The target is a bacterial pyruvate/ketoisovalerate oxidoreductase catalytic domain-containing protein.

Target sequence: MRRVLAGLYSACDWGEEMSSLNVFFAGVGGQGIITGASIIARASIAAGVNAVMSEVHGMAQRGGSVVCELRLGDVHSPTIPEGEADLIIGFEPVETVRSLTKANHHTVVITEVRPIIPVSVSLGGRAYPAVEDLLAYLRSQVAAVYAVPAAAMAEEIGLPQAANVVLLGAAMGTGLIPLEFGTIRDTLSRTVPAKALEANFRALQVGFELTRKA

Starting minibinder: MDFYDIFREVLKEKYGDDFNEEVIDRYPDAQVQSFTGFGGGFTLNYAGHTLSSNDNTIYIVTLPDIDDDDIDIYAAYFDDDDDLVIRRIAR

Modelled complex:
């Protein structure tokens, strides 16, 4: 949106005063993390709100840790400072715990519950921690934790690669992202192939229903 | 152009005529970080440098050599003519 993060930013879609939202994404390669973040960024732009995204890739290994940082609104730095994440969306349970350096006591966490076992563990390294212990730790550190079986839900829908969209729906259901569900759905419809549209809409909806306040 | 392509182009810039595929093995811990804006151009302040790209993305490439304590940092981005610009910004 803003070429220098100043000057052209519309405030109308964020109410009377511009604010910022910091969303941290963590997982491993191949989980559609960047696609999920990009949907939010594009929906934000469609609503007149600036978005800056950053991602880091190591060149020596594939399938390793991936982080993506998304900042919406009136932001002056492209990265989220330590302790300043409003929302963490974790695609893998251990990677979610690793992201807690970005968390504070108001942070909300959405996390996948299915491990992806790293090669080092598979080759006789340290055991992967029990997921229930990881969840308990997360709950002790942040304001709320939503445990979302996104991979399983996407499989039930018949489109396993839509787990990222289930998590996106769950993020929308928290109410933290000041974007309309319809704007996210419209942006999603422009991102996914037409033949996968119905399944992706279902993925978005089931995730949303998990976290919305009834 | 993917992150690996960017990494390779930066190494070609760093080494010039001395570049070969074996140079890649010196940087097992190299990282490419991208910063993307969503508003038709993008300005990034990084390590005391102001960088501007017309294609919304600026790459920062960190090259820790396995045999050297110095870490070179390069910026890469596409200019108005769609040419890849590569600049050394720290060591």
């Amino acid at each position: 949106m803003r070429r220098v993060l100043a000057g052209l930013y519309s405030a109308c879609d964020w109410g009377e005063e511009m604010s910022s939202l910091n969303v941290f994404f963590a997982g491993v390669g191949g989980q559609g993390i960047i696609t999920g973040a990009s949907i939010i960024a594009r929906a934000s732009i469609a609503a007149g709100v600036n978005a800056v995204m950053s991602e880091v890739h190591g060149m020596a290994q594939r399938g390793g840790s991936v982080v993506c940082e998304l900042r919406l609104g009136d932001v002056h730095s492209p990265t989220i400072p330590e302790g300043e994440a409003d929302l963490i969306i974790g695609f893998e349970p251990v990677e979610t715990v690793r992201s807690l350096t970005k968390a504070n006591h108001h942070t909300v966490v959405i996390t996948e519950v299915r491990p992806i076992i790293p090669v080092s563990v598979s080759l006789g390294g340290r055991a992967y921690p029990a997921v229930e212990d990881l969840l308990a730790y997360l709950r002790s550190q942040v304001a709320a934790v939503y445990a979302v079986p996104a991979a399983a839900m996407a499989e039930e829908i018949g489109l396993p690669q839509a787990a990222n969209v289930v998590l996106l729906g769950a993020a929308m259901g928290t109410g933290l992202i000041p974007l309309e569900f319809g704007t996210i759905r419209d942006t999603l419809s422009r991102t996914v192939p037409a033949k996968a549209l119905e399944a992706n809409f279902r993925a978005l909806q089931v995730g949303f229903e998990l976290t919305r306040k009834a | 152009m993917d992150f690996y392509d960017i990494f390779r182009e930066v190494l070609k810039e760093k080494y010039g005529d001395d570049f070969n595929e074996e140079v890649i093995d010196r940087y097992p811990d190299a990282q490419v970080q991208s910063f993307t804006g969503f508003g038709g151009g993008f300005t990034l302040n990084y390590a005391g440098h102001t960088l501007s790209s017309n294609d919304n993305t600026i790459y920062i490439v960190t090259l820790p050599d396995i045999d050297d304590d110095d870490i070179d940092i390069y910026a890469a981005y596409f200019d108005d003519d769609d040419d890849l610009v590569i600049r050394r910004i720290a060591r």

Every structure and change in binding described here is a computed prediction, not a measurement.

## Round 1: Phe42Leu

Problem: Phe42, in the binder's second strand, rests against the target's Val52. What does Phe42Leu do to the strength of the complex?

Solution: Nothing notable is predicted, so the starting design remains the baseline, the best design so far. Leucine makes no lasting target contact and the binder shifts position, suggesting that the Val52 contact is dispensable.

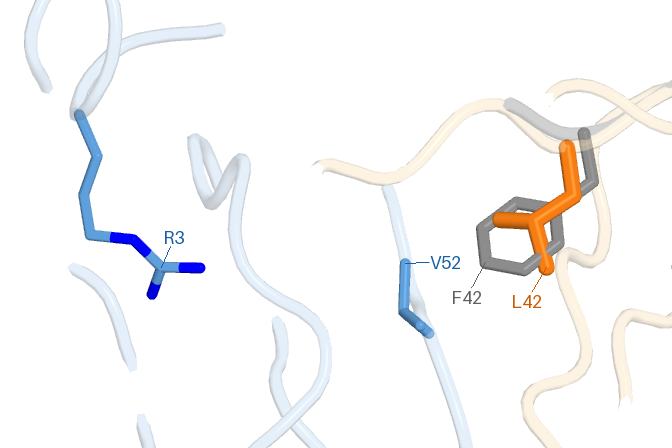
Phe42Leu beside the target's Arg3 and Val52, with the old side chain gray, the new one orange and target residues blue. These views use one predicted model apiece and draw its polar contacts as dashes; the discussion ignores those that don't recur across predictions.

## Round 2: Ala30Ser/Phe38Asp

Problem: The binder's Ala30 touches the target's Met59 and shares a backbone hydrogen bond with it. Phe38, in another binder loop, nestles among the target's Ala41, Arg42, Ile45, Ala51 and Met53. Weaker or stronger: the binder with Ala30Ser/Phe38Asp?

Solution: Weaker, by prediction, and the model cannot place the binder reliably. Putting a charge in a largely hydrophobic pocket is a plausible cause, though the serine may contribute.

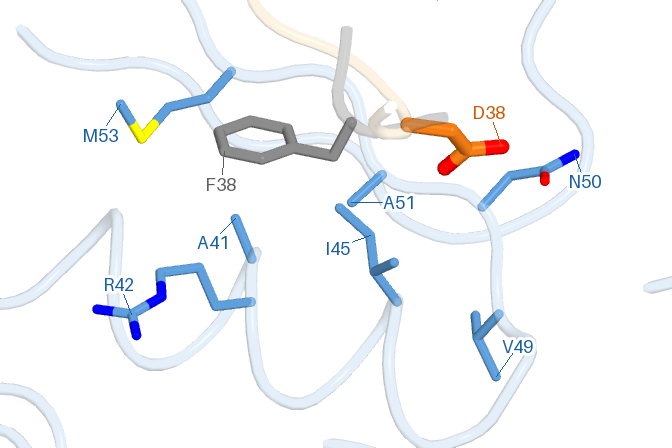
Phe38Asp among target residues including Arg42, Ile45 and Met53.

## Round 3: Leu44Tyr

Problem: Leu44, in the binder's second strand, leans on the target's Pro78. Does Leu44Tyr strengthen binding?

Solution: No, predicted binding stays about the same, and we keep leucine. Tyrosine also meets Pro78, apparently gaining nothing from its larger ring.

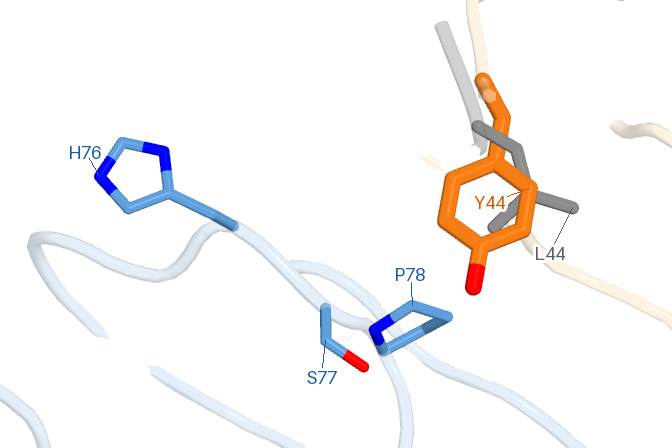
Leu44Tyr near the target's His76, Ser77 and Pro78.

## Round 4: Asp80Glu

Problem: Asp80 sits in a binder loop with no consistent target contact. How does Asp80Glu affect the strength of the complex?

Solution: The model shows little effect. Glutamate keeps the charge and makes no stable contact either, so the baseline stands.

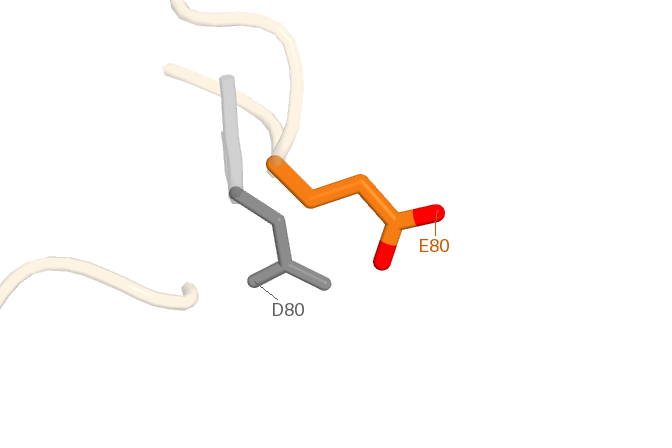
Asp80Glu, with no target residue close enough to draw.

## Round 5: Gln33Arg

Problem: Gln33 belongs to the binder's first strand, which pairs with a target strand, and it lies against the target's Val56. Is the binder weaker or stronger with Gln33Arg?

Solution: Neither, in the prediction, and glutamine stays. Arginine preserves the Val56 contact, probably through its long hydrocarbon stem.

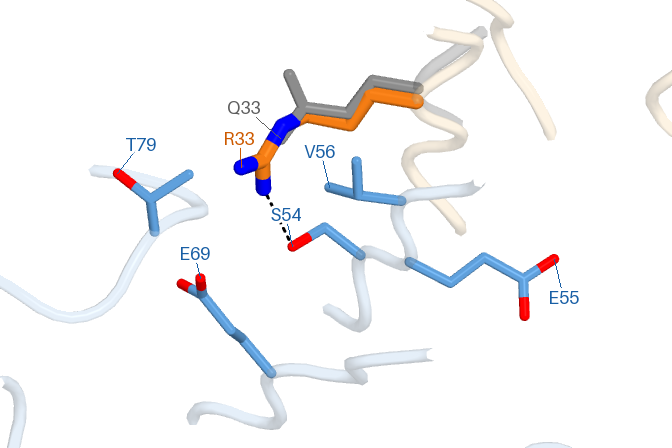
Gln33Arg near target residues including Ser54, Glu55 and Val56.

## Round 6: Phe38Glu

Problem: The binder's Phe38 fills the pocket between the target's helix (Ala41, Arg42, Ile45) and strand (Ala51, Met53). Does Phe38Glu strengthen binding?

Solution: No, predicted binding gets weaker, and no dependable binding mode emerges. This time position 38 alone is responsible. Even with Arg42 nearby, a carboxylate seems a poor replacement for the ring's hydrophobic packing.

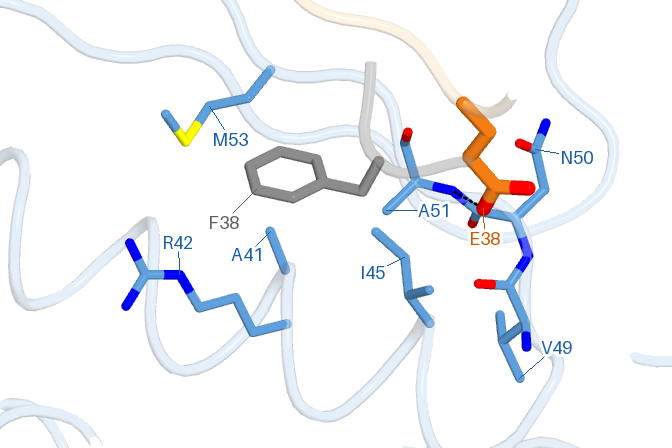
Phe38Glu among target residues including Ala41, Arg42 and Ile45.

## Round 7: Ala30Leu/Phe38Met

Problem: The binder's Ala30 holds the target's Met59, while Phe38 occupies the pocket by Ile45. What does Ala30Leu/Phe38Met do to the complex?

Solution: It is predicted to weaken it, again leaving the binder's placement uncertain. Flexible methionine may fill the pocket less well than a flat ring, or leucine may crowd Met59. This pair cannot separate the two.

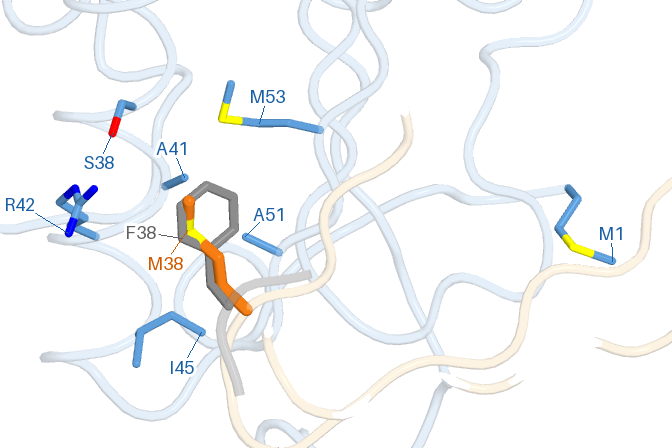
Phe38Met among target residues including Ser38, Ile45 and Met53.

## Round 8: Gly37Asn

Problem: Gly37, at the end of the binder's first strand, only grazes the target's Ala51. Weaker or stronger: the binder with Gly37Asn?

Solution: Stronger, the model says, and this becomes the baseline. Asn37 hydrogen-bonds to the target's Asn50, as does the backbone of the binder's Gly39. These bonds likely secure the end of the strand beside Phe38.

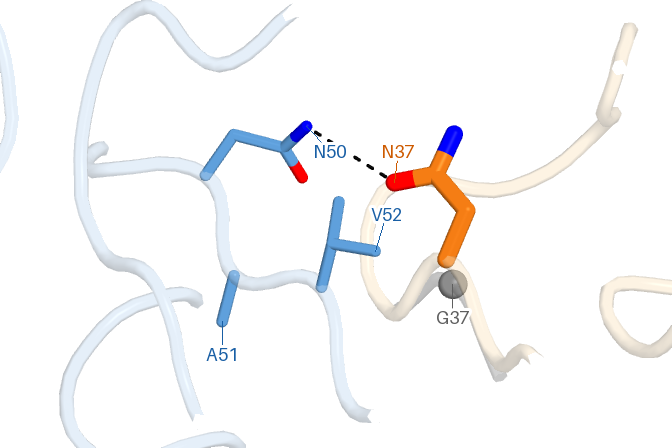
Gly37Asn beside the target's Asn50, Ala51 and Val52.

## Round 9: Thr36Ala

Problem: Thr36, in the binder's first strand, pairs with the target's Met53 through a backbone hydrogen bond. Does Thr36Ala strengthen binding?

Solution: No, computed binding gets weaker. The backbone bond survives, so the contacts don't explain the loss. Threonine branches at its beta carbon, which favors strands, and alanine may support that shape less well.

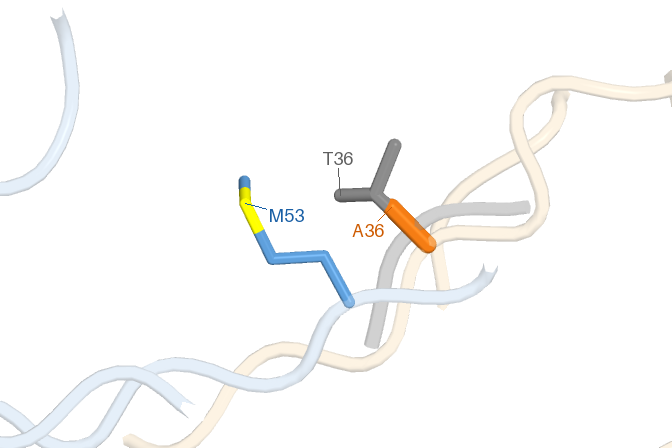
Thr36Ala opposite the target's Met53.

## Round 10: Gln31Thr/Thr36Ile

Problem: In the same binder strand, Gln31 touches the target's Val56 and Thr36 pairs with Met53. What does Gln31Thr/Thr36Ile do to the strength of the complex?

Solution: Nothing notable is predicted, and neither substitution is kept. Both contacts persist. Isoleucine is also beta-branched, which fits the strand explanation, although the two changes could offset each other.

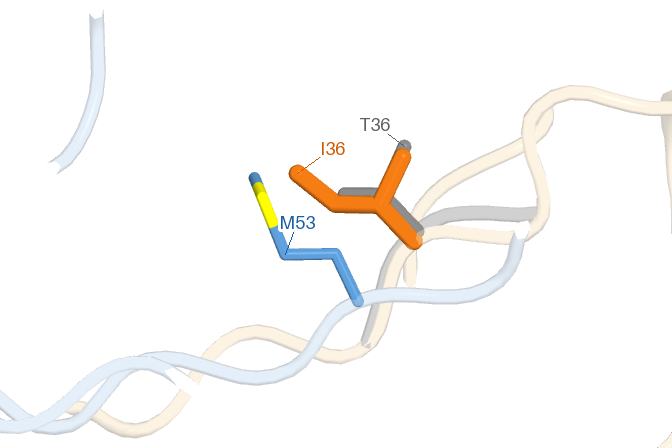
Thr36Ile opposite the target's Met53.

## Round 11: Asn37Lys

Problem: The binder's Asn37 hydrogen-bonds to the target's Asn50. Weaker or stronger: the binder with Asn37Lys?

Solution: Weaker, by prediction. Lysine lies against the target's Val52 instead, and both Asn37's and Gly39's bonds to Asn50 disappear. A short amide seems to suit this spot better than a long, charged chain.

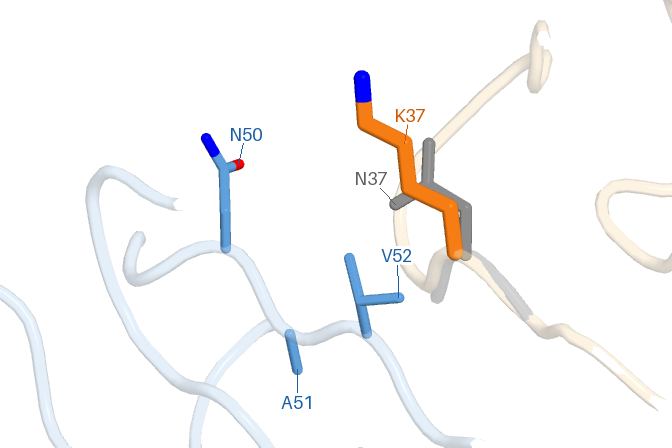
Asn37Lys beside the target's Asn50, Ala51 and Val52.

## Round 12: Gln33Asn

Problem: In the current baseline, the binder's Gln33 touches the target's Val56 and also hydrogen-bonds to Ser54. Does Gln33Asn strengthen binding?

Solution: No, modelled binding gets weaker. Asparagine keeps the Val56 contact but loses the Ser54 bond, probably because it is one carbon shorter. Arginine's earlier tolerance also suggests that reach matters.

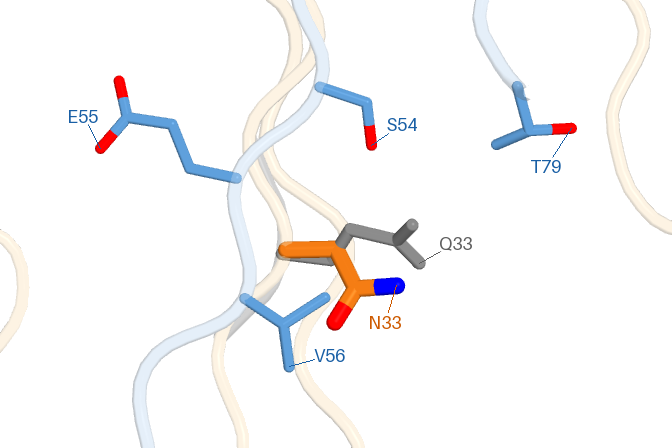
Gln33Asn near target residues including Ser54 and Val56.

## Round 13: Phe3His

Problem: Phe3, in the binder's first helix, sits against the target's Glu55 and His57. What does Phe3His do to the complex?

Solution: It strengthens it in the model, giving a new baseline. His3 keeps the His57 contact, and the binder's Tyr4 now reaches the target's Met59. A smaller, more polar ring may suit these polar neighbors and let the helix settle against the target.

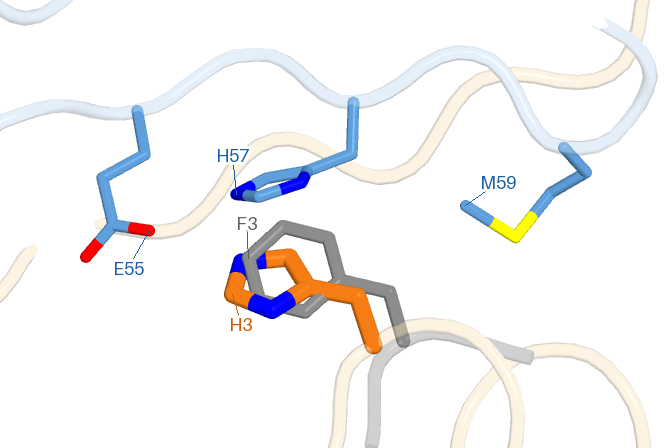
Phe3His near the target's Glu55, His57 and Met59.

## Round 14: Ile86Val

Problem: Ile86, in the binder's sixth strand, has no lasting contact with the target. Is the binder weaker or stronger with Ile86Val?

Solution: Neither, by prediction, so isoleucine stays. Valine is a similar strand-friendly residue and doesn't engage the target either.

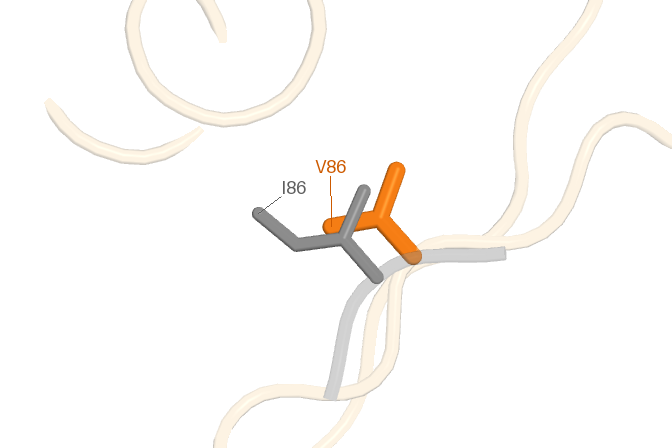
Ile86Val, with no target residue near enough to show.

## Round 15: Leu44Tyr

Problem: The binder's Leu44 still rests on the target's Pro78. Does Leu44Tyr strengthen binding now that His3 and Asn37 are present?

Solution: No, predicted binding again stays about the same, and leucine remains. Tyrosine makes the same contact, so Pro78 seems to accept either side chain.

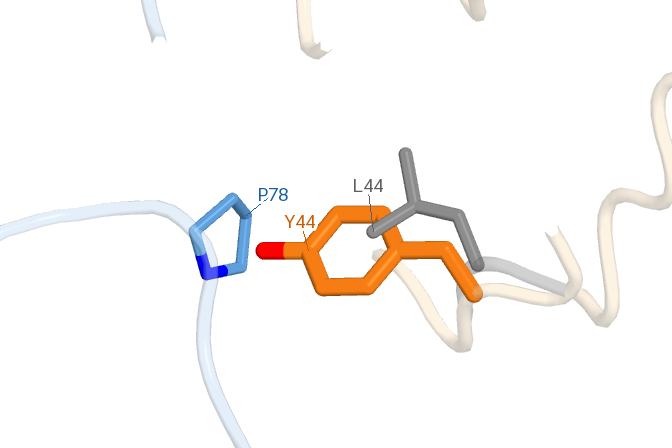
Leu44Tyr against the target's Pro78.

## Round 16: Gln31Glu/Asn37Gly

Problem: The binder's Gln31 now only brushes the target's Val56, His57 and Gly58, while Asn37 bonds to Asn50. What does Gln31Glu/Asn37Gly do to the complex?

Solution: It is predicted to weaken it. Glu31 and the binder's Phe42 gain packing against Val56 and Val52 respectively, but Gly37 just skims Ala51 and Val52. Losing Asn37's hydrogen bond is the likely cost, given round 8, though glutamate's share is unknown.

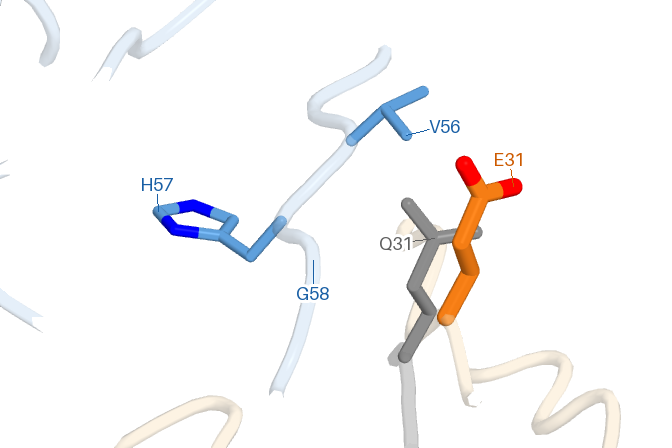
Gln31Glu near the target's Val56, His57 and Gly58.

## Round 17: Gln31Ile/Asn45Glu

Problem: The binder's Gln31 lightly touches the target's Val56, His57 and Gly58, and Asn45, in its second strand, has no consistent target contact. Weaker or stronger: the binder with Gln31Ile/Asn45Glu?

Solution: Stronger, in the prediction, and both substitutions are kept. Ile31 only grazes Val56 and His57, and Glu45 makes no stable contact, so the contacts don't explain the gain. Isoleucine might steady the strand, but neither substitution can be credited alone.

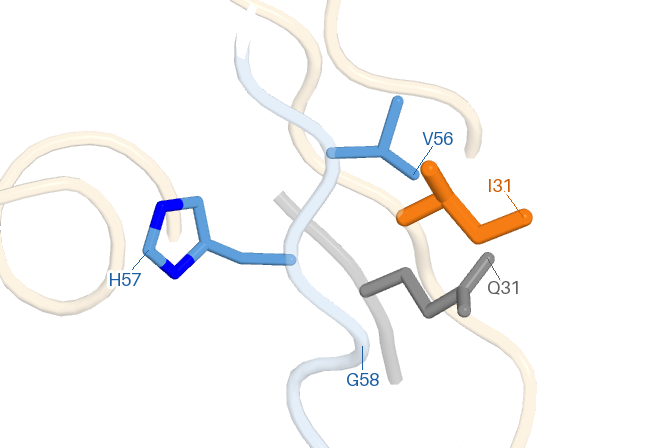
Gln31Ile near the target's Val56, His57 and Gly58.

## What this target wants

The best design carries Phe3His/Gln31Ile/Gly37Asn/Asn45Glu. Its predicted binding is far stronger than the starting design's, and its interface is modelled with confidence.

Final sequence: MDHYDIFREVLKEKYGDDFNEEVIDRYPDAIVQSFTNFGGGFTLEYAGHTLSSNDNTIYIVTLPDIDDDDIDIYAAYFDDDDDLVIRRIAR

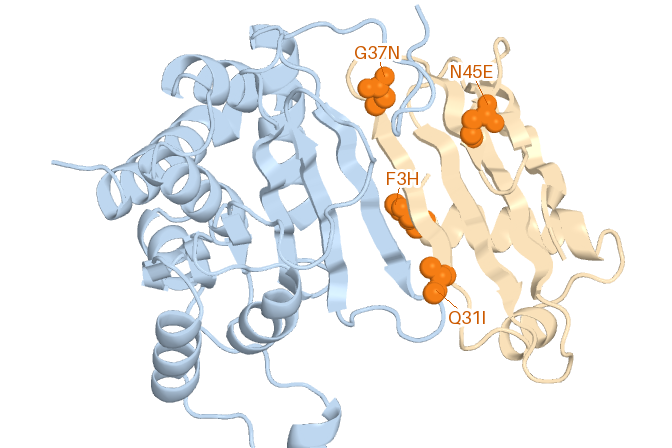
The final complex, with the target pale blue, the binder pale orange and the changed side chains as orange spheres.

The predictions favor a binder that extends the target's sheet. The backbones of binder residues Ala30, Val32, Ser34, Thr36 and Phe38 pair with the target's Met59, His57, Glu55, Met53 and Ala51 respectively. Along this stretch, the model prefers a long side chain at 33 and apparently a beta-branched one at 36. The binder's Phe35 adds packing on the target's Ser54 and Pro78.

At one end, the predictions favor the binder's Phe38 in the hydrophobic pocket by the target's Ile45, with Asn37 bonding to Asn50. At the other, they favor His3 against the target's Glu55 and His57, while the binder's Tyr4, Phe7, Ala30 and Val32 gather around Met59. The binder's Phe42, Thr43 and Asn54 also engage the target's N-terminal loop in the final model.

Ile31 and Glu45 are supported only as a pair, and the substitutions tried at binder positions 42, 44, 80 and 86 make little predicted difference. The model argues against an acidic residue at 38, lysine or glycine at 37, alanine at 36 and asparagine at 33.